# Shaping a nanobody against the cysteine protease Prp

The target is the ribosomal processing cysteine protease Prp from Lactobacillales: MIKVQFKENQDKHFVSMEISGHAMAGDYGEDVVCAGVSALSIALVNNLERMAGIQALVESDPEAGYLYVELPRELTAEQRALVDILFEQCQLALKEDIASNYPDYVQYVQG

The starting binder is a nanobody of 113 residues: EVQLVESGGGVVQPGGSLRLSCVASRIPFRLATMAWYRQTPGNQRDWLATIRALGTTYYADSVKGRFTVSRDNAKNTVYLQMNSLRPEDTALYYCRDEIYDYWGQGTLVTVSS

The predicted pose of the binder on its target:
Amino acid sequence: MIKVQFKENQDKHFVSMEISGHAMAGDYGEDVVCAGVSALSIALVNNLERMAGIQALVESDPEAGYLYVELPRELTAEQRALVDILFEQCQLALKEDIASNYPDYVQYVQG
Amino acid sequence: EVQLVESGGGVVQPGGSLRLSCVASRIPFRLATMAWYRQTPGNQRDWLATIRALGTTYYADSVKGRFTVSRDNAKNTVYLQMNSLRPEDTALYYCRDEIYDYWGQGTLVTVSS
């Protein structure tokens, strides 16, 4: 079971994303869903740098199927605007486009 | 200059409804995270609801189920639909751009029999 969780601060700005249990193992359907989650997650990390010039703190353990992405505490208003959109689009894709269609494989954890 | 202008406040009886509007100018509204707050005299502003650029919403427990935040990007406007109003909802209501920290002047809501 892949678990996806986003964390937000008091002002409802994104702080972090955590994904666990997405190791490629099991049947073909699980492998396809894991690949989708990985693609969205990797794109988020890369687009933080490409679009906002942000290097997030990234902790990963591919064998345990773990990824953690944490934003810097201090961002300019322009960086925060880009980051919040990048995180929201990733959150919506994981929650609405993957987890809702594959509930046996992915659980969206409300943060 | 950036302006947030709230409207729609007024006097309403308990159990009634009001719809507040906040028109934003000179901001990239499609990218904005907008929120509603309220304030009673002598107290800090209380957060009520937030709506993100892509439409994700959040609500304070005190208003969840009674208030609905929405946005119309074509009109640069954020709304607060307030239903089942109570005397304790009496306050000055503000909209805010959460990223750039701009505030409107507020619109007064009075819930009184």

The site combines a helical face of the target, from A77 to L92, with strand residue E8 and the loop from D11 to F14. The binder approaches with all three CDRs and framework residue W47. Numbering is sequential along each chain and follows no antibody scheme. All structures and binding effects here come from computation, not experiment.

Each design is compared with the parent sequence, the best one so far, and its mutations are carried forward only if it improves on that parent.

## CDR2 along the helix and strand

The predicted outcome of T56→N is a loss of binding. In CDR2, threonine hydrogen-bonds to target E88 through both backbone and side chain. Asparagine keeps the backbone bond and reaches target Q91 and L92, but gives up the side-chain bond to E88, while binder T50 loses contact with target K12. The new contacts apparently do not repay these losses.

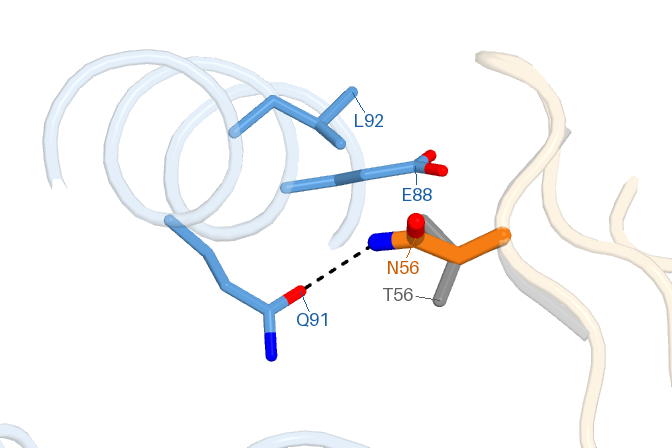
T56→N beside target E88, Q91 and L92, with the old side chain gray, the new one orange and target residues blue. The close-ups each come from a single predicted structure, whose polar contacts are dashed; the text goes by what most predictions agree on, which may be fewer bonds.

Relative to the parent sequence, L54→Y/R96→M/I99→M greatly weakens the predicted association. In the parent, L54 of CDR2 lies against target E88, Q89 and L92. In CDR3, R96 forms a salt bridge with target D11, and I99 rests on target A77, R80 and A81. The mutant cannot be placed reliably on the target, and the blame cannot be divided among its mutations.

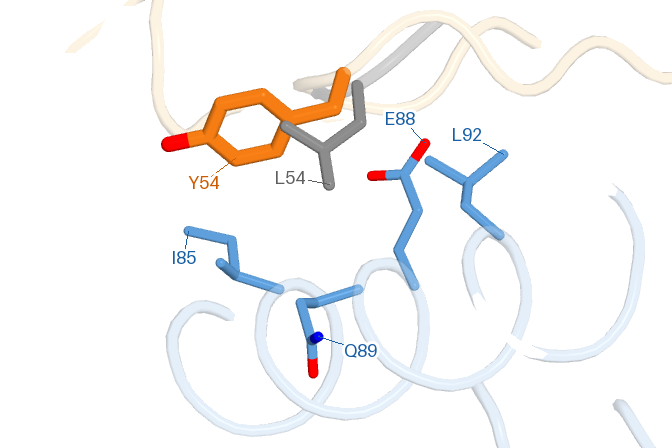
L54→Y with target I85, E88, Q89 and L92.

For engagement of the target, L31→S/G55→F/Y58→E is predicted to make no real difference. Serine in CDR1 largely lets go of target I85, and F55 lacks glycine's backbone bond to target E88. E58 replaces tyrosine's hydrogen bond to target E8 with a like-charge approach, but forms a salt bridge with target K12. Binder T56 also gains contact with target L92, so gains and losses may cancel.

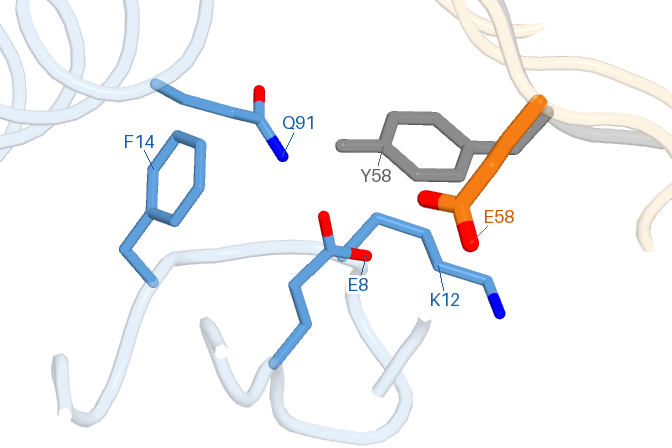
Y58→E with target E8, K12, F14 and Q91.

The computed outcome of Y58→R is a gain in binding. Arginine turns the hydrogen bond with target E8 into a salt bridge, and binder T56 picks up target L92. These gains seem to outweigh placing a positive charge near target K12. This design becomes the parent sequence.

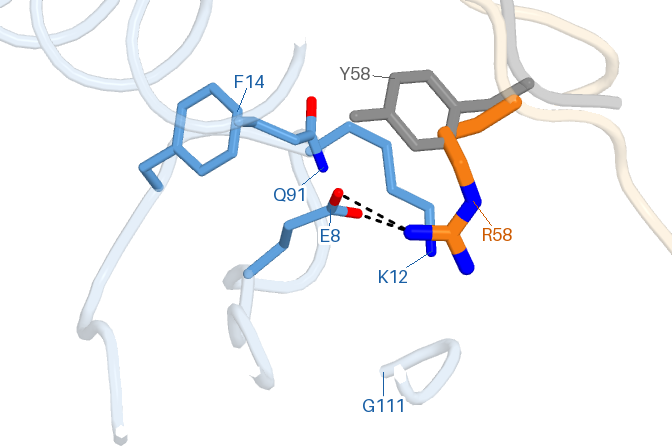
Y58→R with target E8, K12, F14, Q91 and G111.

A32→Y/T56→S/R58→E weakens the modelled association. Position 32 in CDR1 makes no lasting contact either way. Serine keeps both hydrogen bonds to target E88 but, lacking threonine's methyl group, loses target L92. Glutamate trades the salt bridge with target E8 for one with K12 and puts a negative charge near E8. Either CDR2 change could be responsible.

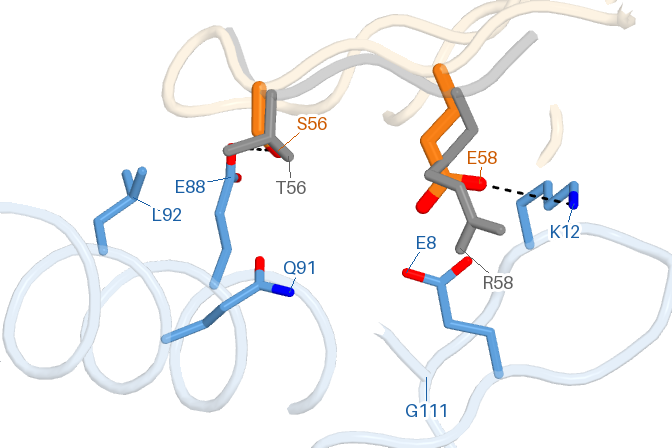
T56→S/R58→E with target E8, K12, E88, Q91, L92 and G111.

## CDR1 at the target loop

T33→Q is predicted to improve engagement of the target. Threonine only grazes target H13 and D84, whereas the longer glutamine hydrogen-bonds to the backbone of target D11 and K12. A neutral amide suits exposed backbone, and probably secures the loop without adding charge. Q33 joins R58 in the parent sequence.

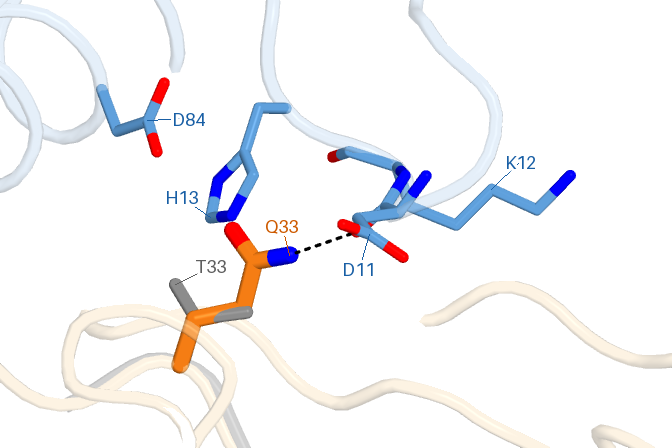
T33→Q with target D11, K12, H13 and D84.

## The helical face

The predicted outcome of T56→F is a large loss of binding. The ring spreads over target E88, Q91, L92 and K95, but cannot supply the hydroxyl's hydrogen bond to E88. Binder E98 also ceases to sit close to target D11. As with asparagine, broader contact seems a poor substitute for that bond.

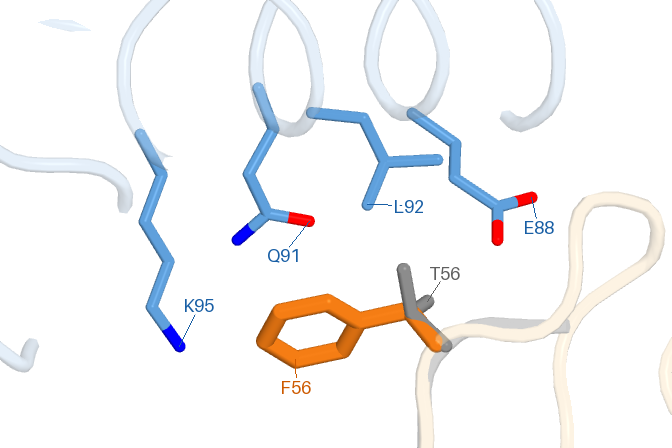
T56→F with target E88, Q91, L92 and K95.

Relative to the parent sequence, L54→K sharply weakens the computed association. Leucine covers target L92 and the neighboring E88 and Q89, while its backbone bonds to E88. Lysine yields no dependable binding pose, perhaps because its charged tip is costly to bury here, even near a glutamate.

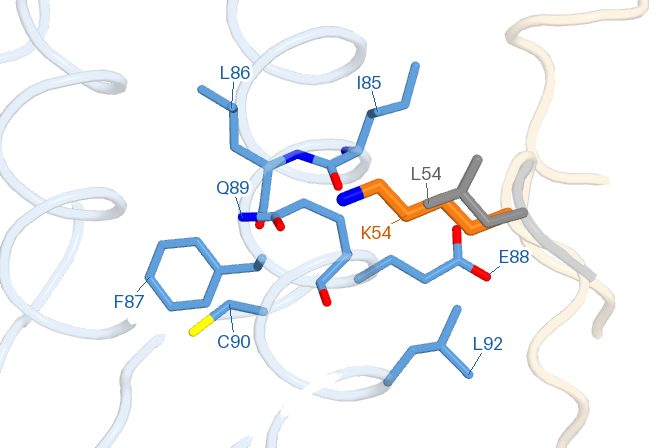
L54→K, laid onto the earlier design's pose, with target I85, L86, F87, E88, Q89, C90 and L92.

For engagement of the target, L54→F/G55→T/I99→S brings a large predicted loss. Phenylalanine keeps leucine's contacts and adds target I85. However, T55 loses the backbone bond to target E88, and the small, polar S99 retains only target A81, releasing A77 and R80. Two parts of the helical face are disturbed together, so no single cause emerges.

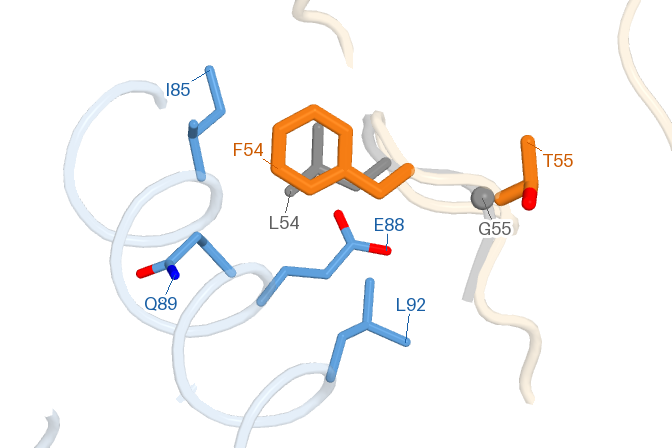
L54→F/G55→T with target I85, E88, Q89 and L92.

The modelled outcome of A32→Y is no real change in binding. Alanine has no steady contact, and tyrosine merely brushes target A81, while binder Q33 loses its bond to the backbone of target K12. This makes Y32 a less likely cause of the earlier loss with A32→Y/T56→S/R58→E, although the parent has since changed.

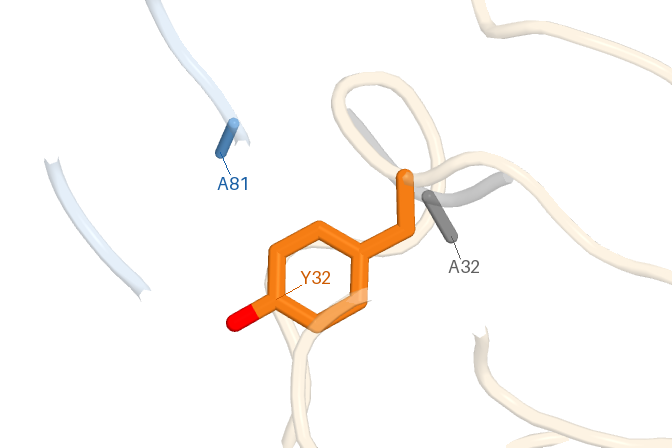
A32→Y with target A81.

L31→F leaves the predicted association essentially unaltered. Both hydrophobic side chains lie against target I85, and the larger ring finds no additional partner. The parent keeps leucine.

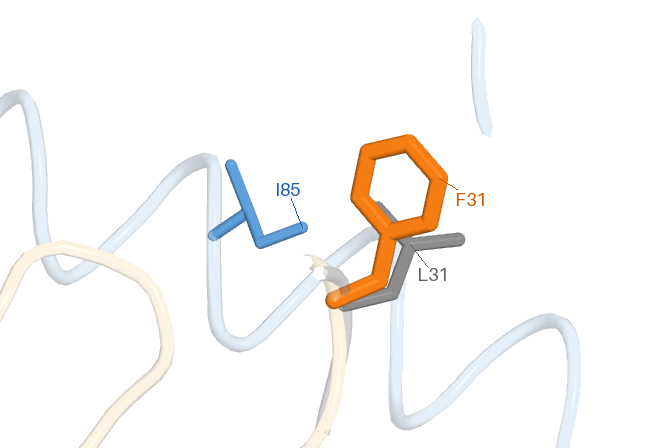
L31→F with target I85.

L54→V is predicted to impair engagement severely, and the model finds no reliable pose. Valine is hydrophobic too, but shorter and branched next to the backbone. It may be unable to span target E88, Q89 and L92 as leucine does, suggesting that shape matters here.

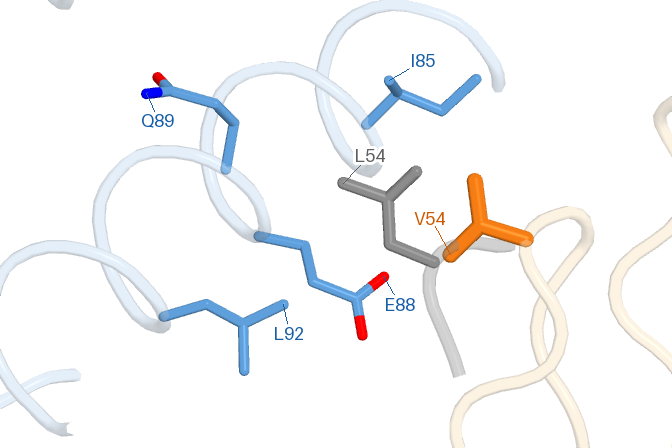
L54→V with target I85, E88, Q89 and L92.

The computed outcome of L54→N is a large loss of binding, again with an uncertain pose. Asparagine roughly shares leucine's outline but is polar, and probably makes a poor partner for target L92. Shape alone does not appear sufficient either.

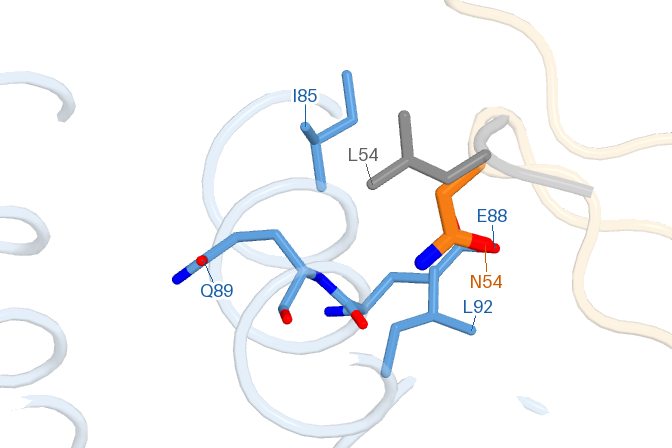
L54→N, laid onto the earlier design's pose, with target I85, E88, Q89 and L92.

## The charged loop and strand

Relative to the parent sequence, A32→L/R58→S/E98→Q strengthens the predicted association. L32, like alanine, has no lasting contact. S58 gives up the salt bridge with target E8, but rests against target K12 without arginine's repulsion. In CDR3, Q98 removes a negative charge near target D11, hydrogen-bonds to that residue's backbone and keeps its own backbone bond to target H13. Relief of two like-charge pairings is a plausible explanation, though no mutation is tested alone. All three enter the parent sequence.

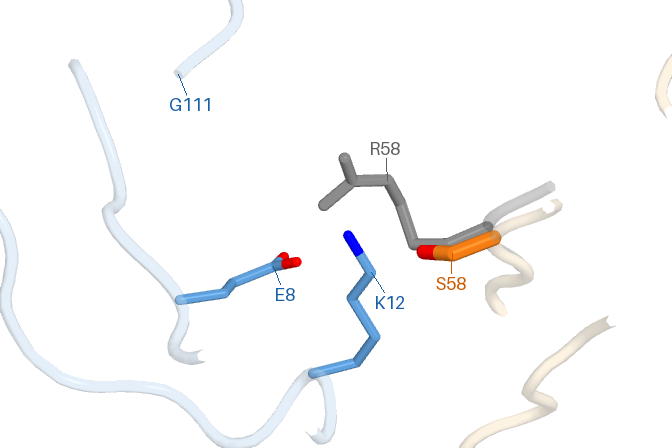
R58→S with target E8, K12 and G111.

## The helix from A77 to L92

For engagement of the target, L31→F/L54→Q/S58→D gives a large predicted loss. F31 still touches target I85. Q54 keeps leucine's contacts and adds a hydrogen bond to the I85 backbone, but brings a polar group toward target L92. D58 stays against target K12 while putting a negative charge near target E8. Since L31→F was neutral in an earlier parent, suspicion falls on the other two mutations.

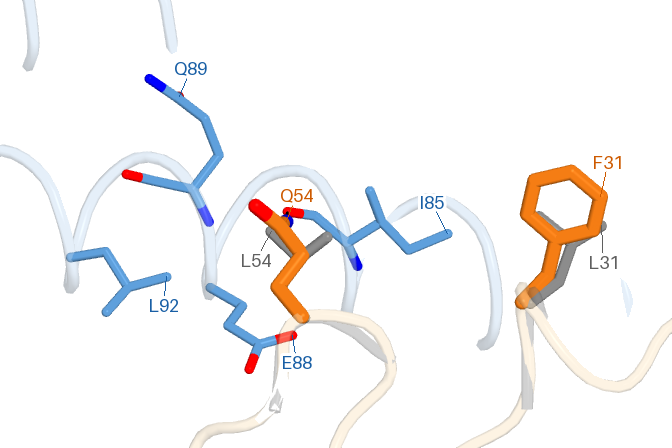
L31→F/L54→Q with target I85, E88, Q89 and L92.

The modelled outcome of A53→F is a loss of binding. Both residues at this CDR2 position touch target I85 and bond to target E88 through their backbone. Binder L31, however, loses its contact with I85, suggesting that the ring crowds out a neighbor.

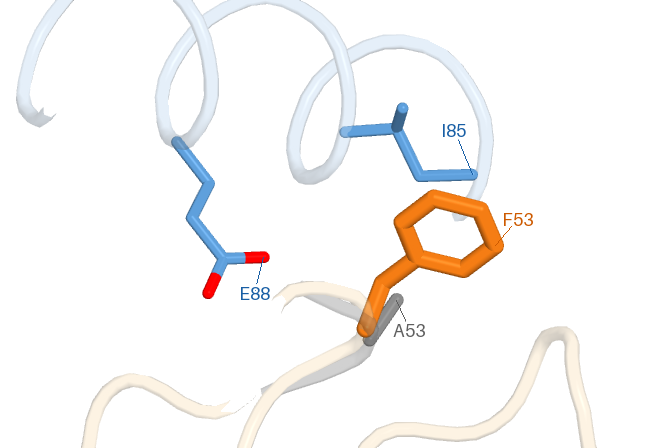
A53→F with target I85 and E88.

Y100→R weakens the predicted association. Tyrosine and arginine at this CDR3 position both lie against target A77, so the contacts do not explain the difference.

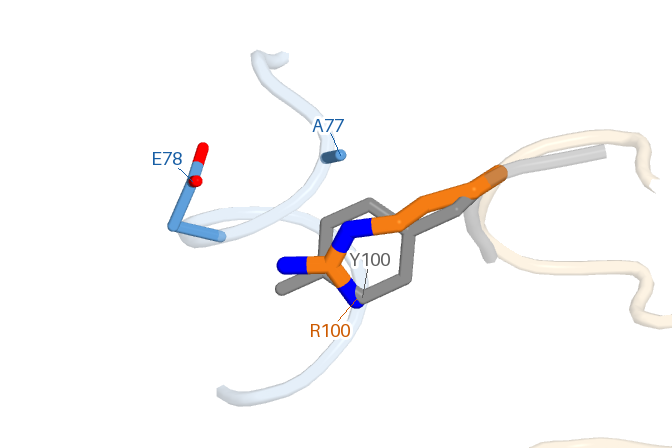
Y100→R with target A77 and E78.

L54→Y on its own is predicted to reduce engagement greatly. Tyrosine keeps the backbone bond to target E88 and touches target I85, but abandons Q89 and L92. Binder L31 also loses I85, and binder A53 loses its backbone bond to E88. The bulky ring seems to unsettle the surrounding interface.

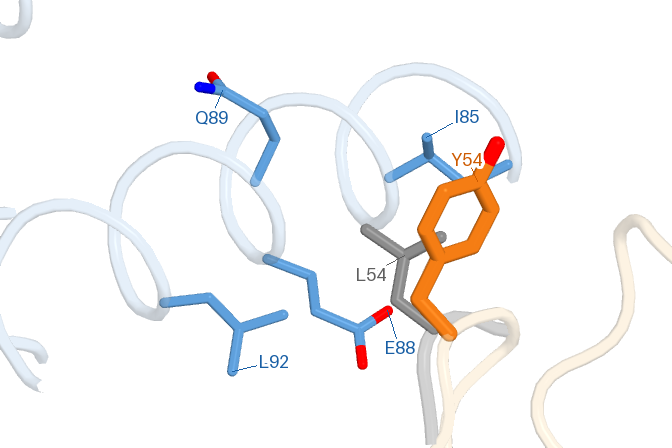
L54→Y with target I85, E88, Q89 and L92.

## What the target asks of a binder

The best design carries A32→L/T33→Q/Y58→S/E98→Q. It has a confidently modelled interface and is predicted to bind far better than the starting nanobody.

Its sequence is: EVQLVESGGGVVQPGGSLRLSCVASRIPFRLLQMAWYRQTPGNQRDWLATIRALGTTSYADSVKGRFTVSRDNAKNTVYLQMNSLRPEDTALYYCRDQIYDYWGQGTLVTVSS

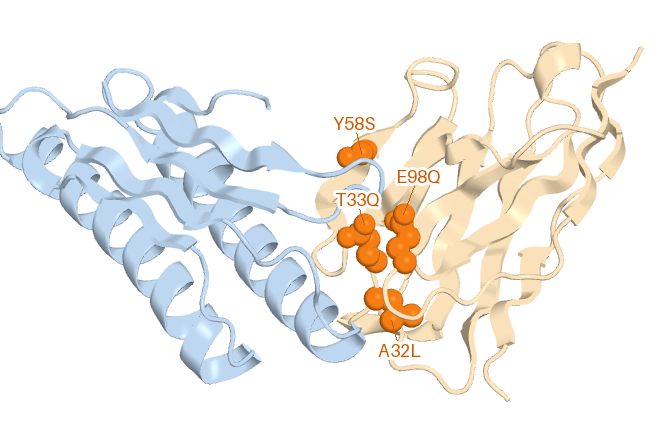
The final complex, with the target pale blue, the binder pale orange and side chains that differ from the start as orange spheres.

On the helix, the predictions favor a CDR2 whose backbone at positions 53 to 56 hydrogen-bonds to target E88. They prefer a small residue at binder position 53, leucine at 54, and threonine at 56, which offers a hydroxyl to target E88 and a methyl to L92. Every design that replaces L54 fares far worse. Binder G55, I99 and Y100 are sensible to retain, though only Y100 is tested alone. Binder positions 31 and 32 appear more tolerant.

At the target loop, the predictions favor neutral amides that reach the backbone: binder Q33 and, with less direct evidence, Q98. Binder R52 and R96 form salt bridges with target E8 and D11, while W47, T50 and S58 lie against target K12. At binder position 58, between opposite charges, arginine improves on tyrosine, and serine serves in the best design.

The predictions argue against bulky rings at binder positions 53, 54 and 56, and against polar or shorter replacements for L54. More tentatively, they discourage acidic side chains near target E8 or D11.